Interviewer: The target is an MmcQ/YjbR family DNA-binding protein from Porphyromonadaceae: MDIEQFRDFCLSLPHSSESMPFGEDLVVFKVVDRIFAILSLDEGEPRVSLKCSPDRVEELRARYDAVTPGYHLNKKYWNTVYLDRDLPLPLLRQLIRHSWNEASAKLTKRVRTSLALLPLEEAD

The starting binder is a nanobody, numbered sequentially: EVQLLESGGGEVQPGGSLRLSCAASGFTGYSIRMSWYRQAPGKQREWVSIIFSDGTTKYAESVKGRFTISRDNAKNTLYLQMSSLRAEDTAVYYCARLIESTSPENNGDVDVYWGQGTLVTVKP

In silico complex, binder last:
């Protein structure tokens, strides 16, 4: 998945938006007002940081070279995924949806109800 | 409630120096990224500098060698030391922080916060 495809997929999710609060090097994706993805466009490898359940972070890092501890983020809750490394596209989509689910679960019940916001099916 | 308050702006002659401060309060968590931005009259806000939690710094090309970003974790304060100021440095300067929550209900959540700005004027 290239950078444009990643952006398009994130924006296709319900109530999702993008902004660049730290200049052109960093794109932040939110569900309503909660961040679920951070795209890094600096000098390094193209990479994205995604929220991940603490139960899954170590397994994913152990199984996939593309999945690393969150870059400049709390490694308990964030993985960094390198887009140019081998990771199956269905798995990457699952991880993006999982991150959206983790972030949207932190919205208040009032907000989730008013927007009819339901968890996504994570698998393709 | 997170509050960021900039100070230290003012009028200065070309070639002069100023030190901007940004005091943060009202959060339970960690500042992962801290940045300075500026906005000149009639122009878009532009990124100036960033410091990461590990102390890594980066600068926009237009300010390299003249500006130094730093922090004081004990005072929860971000600084921008500006030297060799030029007319094109005239702008309202804003601080921004990417903050990760450690509160039990929002543990691992990340959000962006902005200050209200401080004016720097470099006289002709």
């Amino acid at each position: 998945m290239d950078i444009e495809q990643f952006r398009d997929f994130c924006l296709s999710l319900p109530h999702s938006s993008e902004s660049m609060p730290f200049g052109e090097d960093l794109v932040v994706f939110k569900v309503v007002d909660r961040i679920f993805a951070i795209l890094s466009l600096d000098e390094g490898e193209p990479r994205v940081s995604l929220k991940c359940s603490p139960d899954r972070v170590e397994e994913l890092r152990a199984r996939y070279d593309a999945v690393t501890p969150g870059y400049h983020l709390n490694k308990k809750y964030w993985n960094t995924v390198y887009l140019d490394r081998d990771l199956p596209l269905p798995l990457l989509r699952q991880l993006i949806r999982h991150s959206w689910n983790e972030a949207s679960a932190k919205l208040t019940k009032r907000v989730r109800t008013s927007l009819a916001l339901l968890p996504l099916e994570e698998a393709d | 409630e997170v509050q960021l308050l900039e100070s230290g702006g003012g009028e200065v002659q070309p070639g002069g120096s100023l030190r901007l401060s940004c005091a943060a309060s009202g959060f339970t968590g960690y500042s992962i990224r801290m940045s300075w931005y500026r906005q000149a009259p009639g122009k878009q806000r532009e990124w100036v500098s960033i410091i990461f939690s590990d102390g890594t710094t980066k600068y926009a090309e237009s300010v390299k060698g003249r500006f130094t970003i730093s922090r004081d974790n004990a005072k929860n304060t971000l600084y921008l030391q500006m030297s060799s100021l030029r007319a094109e440095d005239t702008a309202v300067y804003y601080c921004a922080r990417l903050i990760e929550s450690t509160s039990p209900e929002n543990n691992g959540d990340v959000d962006v916060y902005w200050g209200q700005g401080t004016l720097v004027t470099v006289k002709p």

Designer: All structures and binding outcomes here are computed predictions, not measurements.

Interviewer: The first variant has arginine in place of Tyr30 in CDR1 and glutamate in place of Phe52 in CDR2. The start has no reliable pose, so their old contacts are unknown. Is the variant worse at binding?

Designer: No, it's predicted to be far better, and becomes the running best. Glu52 rests against target His72, while Arg30 makes no lasting contact. Glutamate may suit that polar ring, but neither edit can be credited alone.

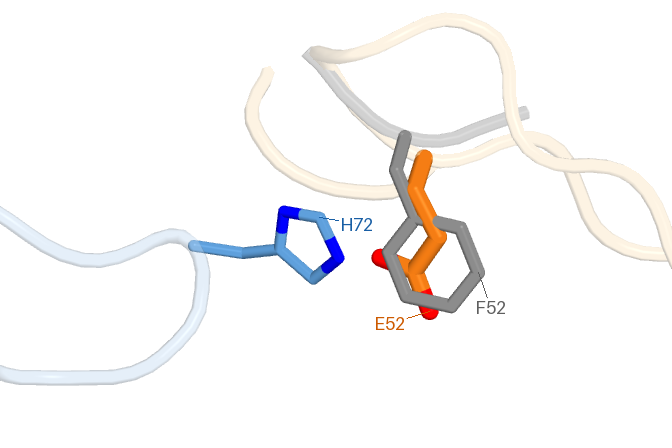
Glutamate (orange) in place of binder Phe52 (gray), with target His72 (blue). Each close-up shows one of several predicted models, with close polar atoms joined by dashes; the text counts only contacts that most of the models share.

Interviewer: Binder Asn107, in CDR3, lies against target Tyr77 and Lys106. Would a variant with isoleucine in its place outcompete the running best?

Designer: No, it's expected to lose. Ile107 keeps only Tyr77. Contacts also shift elsewhere: new salt bridges form, but binder Trp47 leaves target Phe22 and binder Lys58 leaves target Asp42. That rearrangement may be the cost.

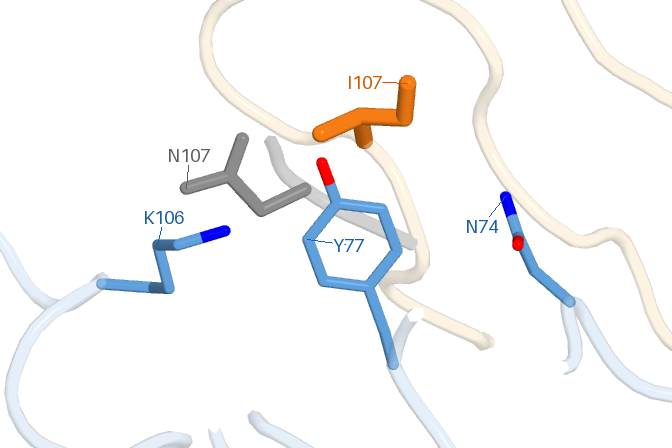
Isoleucine in place of binder Asn107, with target Tyr77 and Lys106.

Interviewer: Does glycine in place of Leu98, a CDR3 residue touching target Phe22, make the association less stable?

Designer: Yes, far less stable in the prediction, with no dependable pose left. Removing the side chain probably empties a hydrophobic contact and loosens the loop.

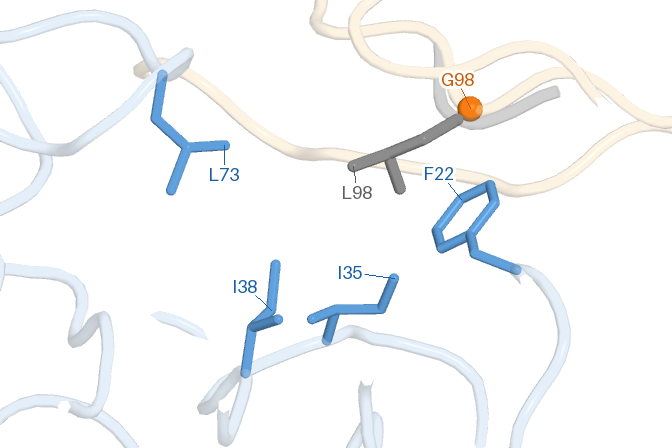
Glycine in place of binder Leu98, with target Phe22, Ile35 and Ile38.

Interviewer: Which way does binding move with leucine in place of Arg33, which meets target Leu26 from CDR1?

Designer: Predicted binding improves, and the edit is kept. Leu33 contacts target Phe22, and binder Arg30 gains a hydrogen bond to the backbone of target His72. This nonpolar patch likely prefers an uncharged neighbour.

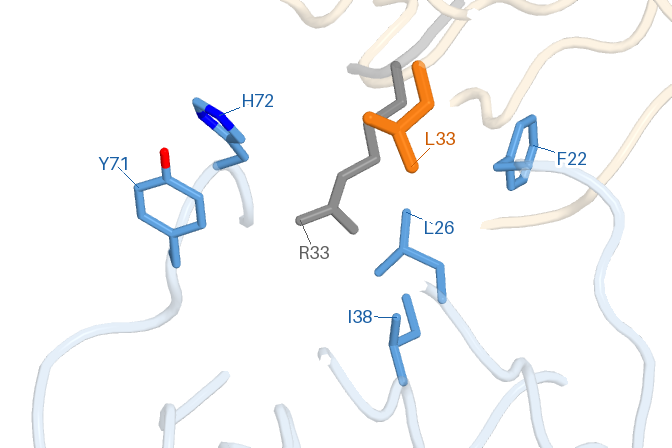
Leucine in place of binder Arg33, with target Phe22 and Leu26.

Interviewer: What is expected from tyrosine in place of both Arg30 and Ser53, which each hydrogen-bond to target His72?

Designer: Probably diminished binding. Tyr30 finds no steady partner and Tyr53 merely leans on His72, while binder Ile32 and Asp54 lose touch with it. Bulk seems a poor substitute for those hydrogen bonds.

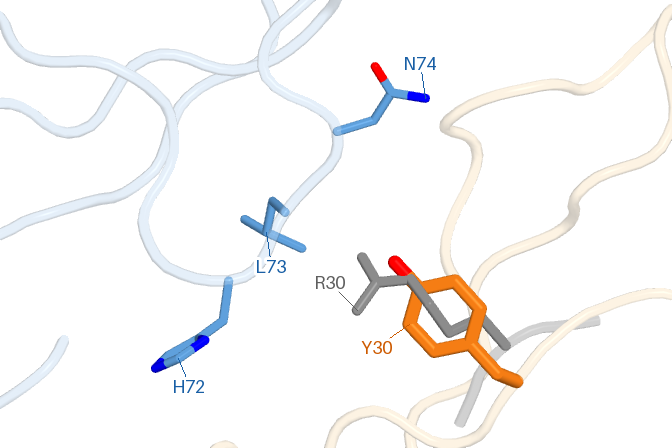
Tyrosine in place of binder Arg30, with target His72, Leu73 and Asn74.

Interviewer: Take serine in place of Asp54, which touches target His72, and isoleucine in place of Val112, which touches target Pro21 and Phe22 from CDR3. Is that worse than the running best?

Designer: Yes, it's predicted to be worse. Ser54 only grazes His72, and binder Ser53 loses its hydrogen bond there. Ile112 additionally reaches target Ile35, while binder Asp111 switches its salt bridge from target Lys30 to Arg34. Either disturbance could be responsible.

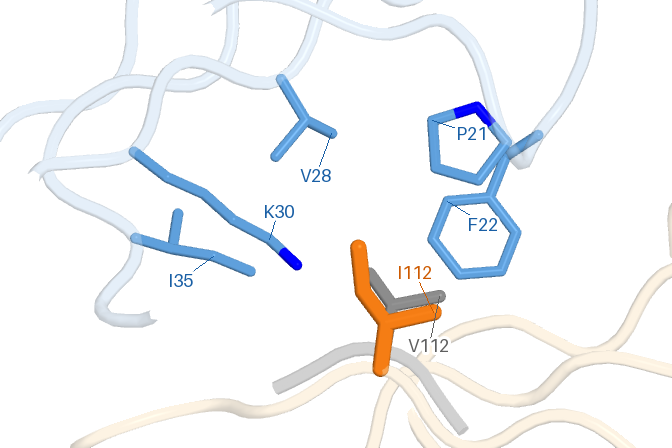
Isoleucine in place of binder Val112, with target Pro21, Phe22 and Ile35.

Interviewer: Now pair serine in place of Asp54 with glutamate in place of Asn107, the neighbour of target Tyr77 and Lys106. Would this beat the running best?

Designer: Plausibly not; they look evenly matched, and neither edit is kept. Ser54 again grazes target His72. Glu107 hydrogen-bonds to Tyr77 and forms a salt bridge with target Lys76. Either both edits matter little or their effects cancel.

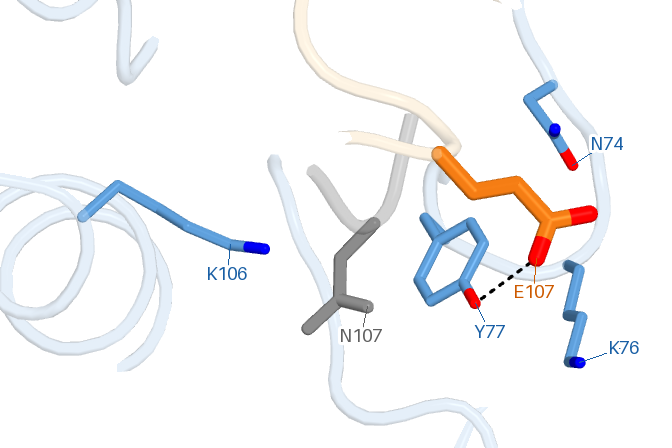
Glutamate in place of binder Asn107, with target Lys76 and Tyr77.

Interviewer: Binder Ile50 sits against target Phe22, which binder Arg97 just brushes. Do glutamine in place of Ile50 and tyrosine in place of Arg97 destabilize the association?

Designer: Yes, the modelled association is far less stable. Both positions keep their contacts, but binder Asn107 loses target Lys106 and binder Val110 loses target Ile35. A polar amide beside Phe22 may be costly, though Tyr97 could contribute.

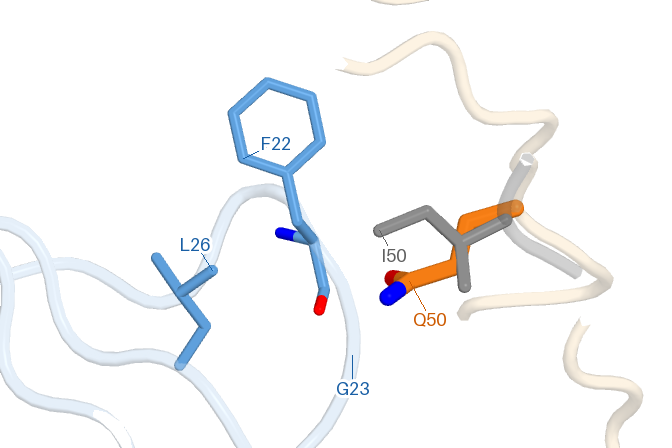
Glutamine in place of binder Ile50, with target Phe22, Gly23 and Leu26.

Interviewer: In which direction does binding change with glutamine in place of Asn106, a CDR3 residue skimming target Lys51 and Lys106?

Designer: No change is predicted, so asparagine stays. Gln106 also brushes target Arg34, but all its contacts remain marginal, which may be why a similar amide is tolerated.

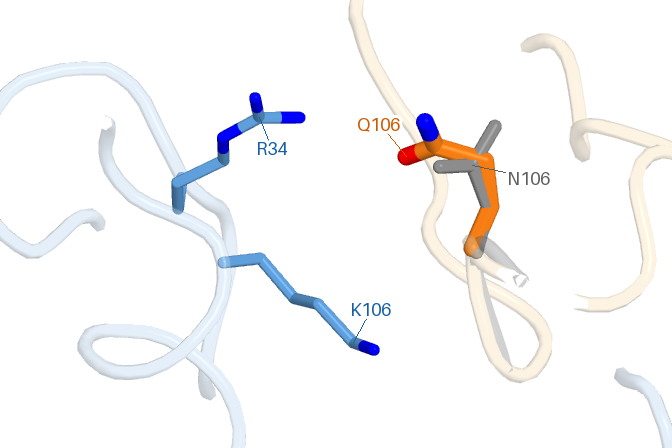
Glutamine in place of binder Asn106, with target Arg34 and Lys106.

Interviewer: What should we expect from tyrosine in place of Leu33, which touches target Phe22, plus proline in place of Asn107, beside target Tyr77 and Lys106?

Designer: Greatly improved predicted binding, making this the running best. Tyr33 spans target Phe22, Leu26 and His72, while Pro107 keeps only Tyr77. The aromatic ring may link two target loops and proline may stiffen CDR3, but their shares can't be separated here.

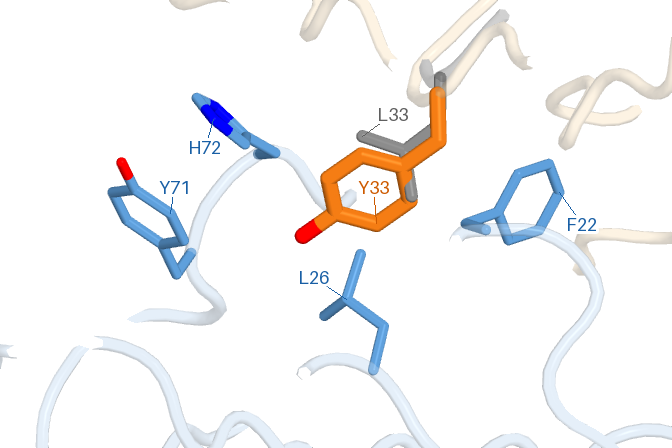
Tyrosine in place of binder Leu33, with target Phe22, Leu26 and His72.

Interviewer: Binder Asp109 forms a salt bridge with target Lys51, and binder Val110 nestles against target Ile35 and Trp78. Is a variant with proline in place of Asp109 and alanine in place of Val110 worse?

Designer: Yes, far worse by prediction. Pro109 loses the bridge and scarcely reaches target Arg34, while Ala110 hardly meets valine's partners. Lost charge pairing and lost hydrophobic contact could both matter.

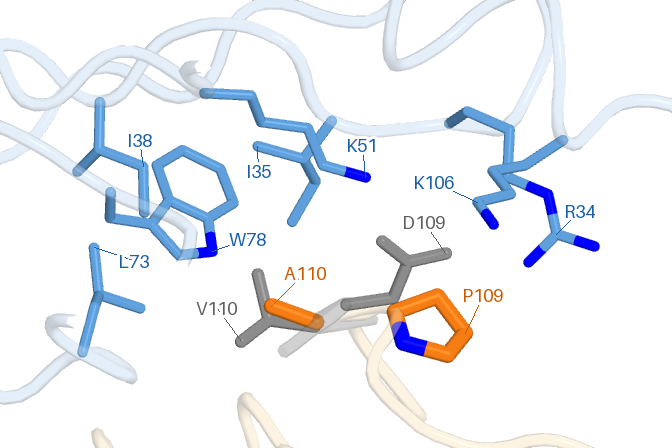
Proline in place of binder Asp109 and alanine in place of Val110, with target Ile35, Lys51 and Trp78.

Interviewer: Would methionine in place of Tyr33, which spans target Phe22, Leu26 and His72, outcompete the running best?

Designer: No, it's predicted to lose. Met33 holds the two hydrophobic partners but misses His72, suggesting that tyrosine's reach to the histidine counts.

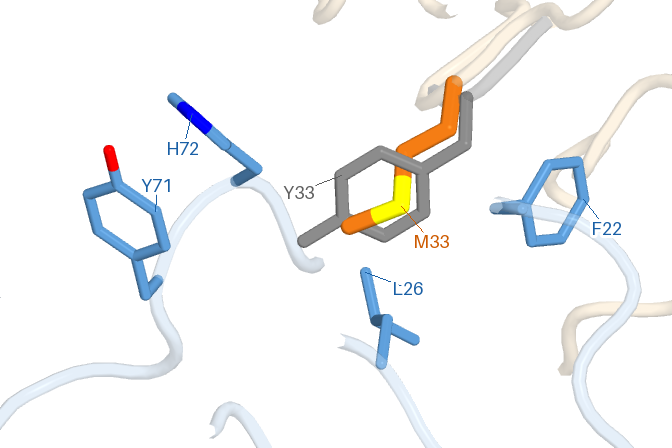
Methionine in place of binder Tyr33, with target Phe22, Leu26 and His72.

Interviewer: Does glutamine in place of Leu98, against target Phe22, make the complex less stable?

Designer: Yes, its computed stability falls sharply. Gln98 still touches Phe22, so the contacts don't explain it. Burying a polar amide among hydrophobic residues is a likely penalty.

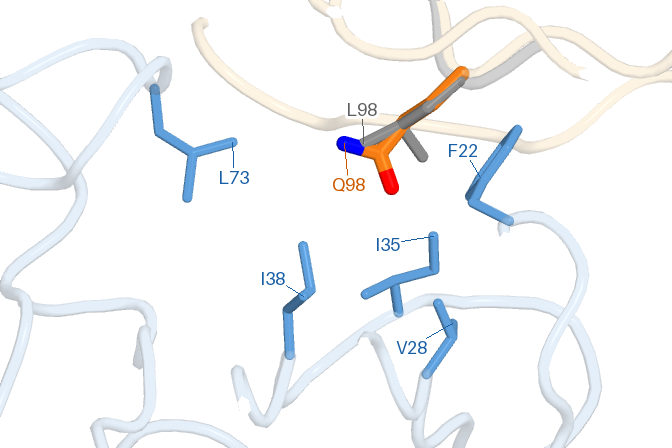
Glutamine in place of binder Leu98, with target Phe22, Ile35 and Ile38.

Interviewer: Consider tyrosine in place of Arg97, barely in reach of target Phe22, and leucine in place of Val112, against target Pro21 and Phe22. Which way does binding go?

Designer: Downward, in the prediction. Both positions keep their partners. The binder gains contacts with target Leu73 and Asn74, but its Glu105 loses a backbone hydrogen bond to target Lys106. CDR3 may shift, though no clear cause emerges.

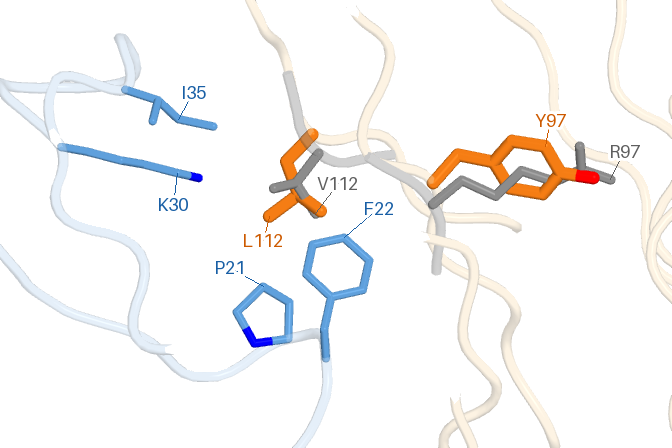
Tyrosine in place of binder Arg97 and leucine in place of Val112, with target Pro21 and Phe22.

Interviewer: What is the likely outcome of histidine in place of Arg30, which bonds to the backbone of target His72, with methionine in place of Leu98, on target Phe22?

Designer: Weaker binding is expected. His30 loses that hydrogen bond, and binder Glu105 loses its bond to target Lys106. Met98 keeps Phe22 and adds target Ile38. The missing bonds or methionine's flexibility could explain the decline.

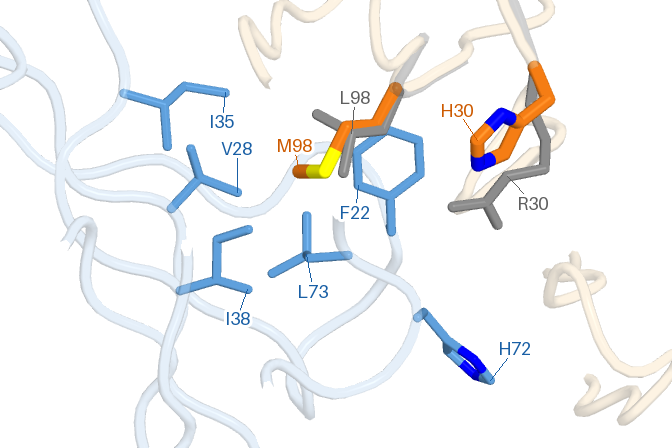
Histidine in place of binder Arg30 and methionine in place of Leu98, with target Phe22, Ile38 and His72.

Interviewer: Binder Glu105 has that backbone bond to target Lys106, and binder Val112 meets target Pro21 and Phe22. Do asparagine in place of Glu105 and tryptophan in place of Val112 weaken the association?

Designer: Yes, it's predicted to be far weaker. Asn105 preserves the bond. Trp112 adds target Val28, Lys30 and Ile35, but binder Ser35 loses target Pro21 and Phe22, and binder Trp114 also loses Pro21. The large ring may crowd its neighbours out, though that edit isn't isolated.

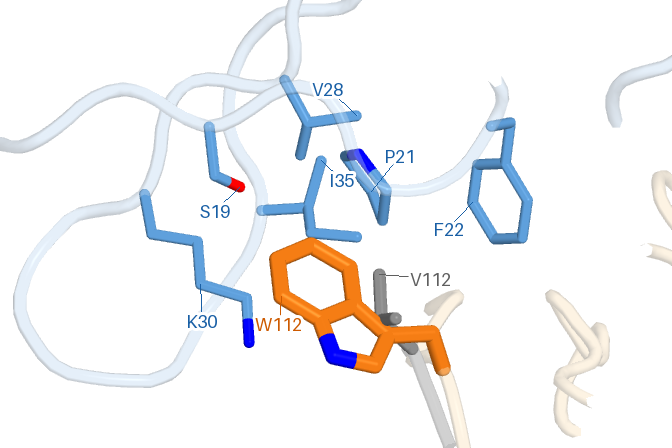
Tryptophan in place of binder Val112, with target Pro21, Phe22, Val28, Lys30 and Ile35.

Interviewer: Which design is best overall?

Designer: The one carrying Arg30, Tyr33, Glu52 and Pro107, with a confidently modelled interface and far better predicted binding than the start: EVQLLESGGGEVQPGGSLRLSCAASGFTGRSIYMSWYRQAPGKQREWVSIIESDGTTKYAESVKGRFTISRDNAKNTLYLQMSSLRAEDTAVYYCARLIESTSPENPGDVDVYWGQGTLVTVKP

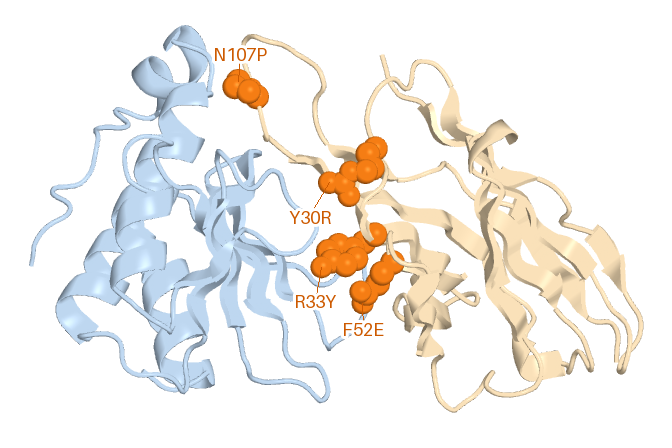
The final complex, with the target pale blue, the binder pale orange and side chains that differ from the start as orange spheres.

Interviewer: What does this target want from a binder?

Designer: The predictions favor a snug, mostly hydrophobic cradle for target Pro21 and Phe22, built from binder Tyr33, Ser35, Tyr37, Trp47, Ile50, Leu98, Val112 and Trp114. Single edits give the clearest support to leucine at 98 and tyrosine at 33.

Around target His72, they favor hydrogen-bonding partners: binder Arg30, Glu52 and Ser53. Nonpolar binder Pro107 and Val110 cover target Tyr77, Ile35 and Trp78. Salt bridges join binder Asp109 to target Lys51, binder Asp111 to target Lys30, and binder Lys58 to target Asp25 and Asp42.

In the binder, the predictions disfavor glycine or glutamine at 98, arginine or methionine at 33, and isoleucine at 107. Paired edits warn, less certainly, against a polar residue at 50, enlarging Val112, or giving up Asp109 and Val110. A side chain that touches more of the target does not necessarily improve predicted binding, especially when its neighbours lose their hold.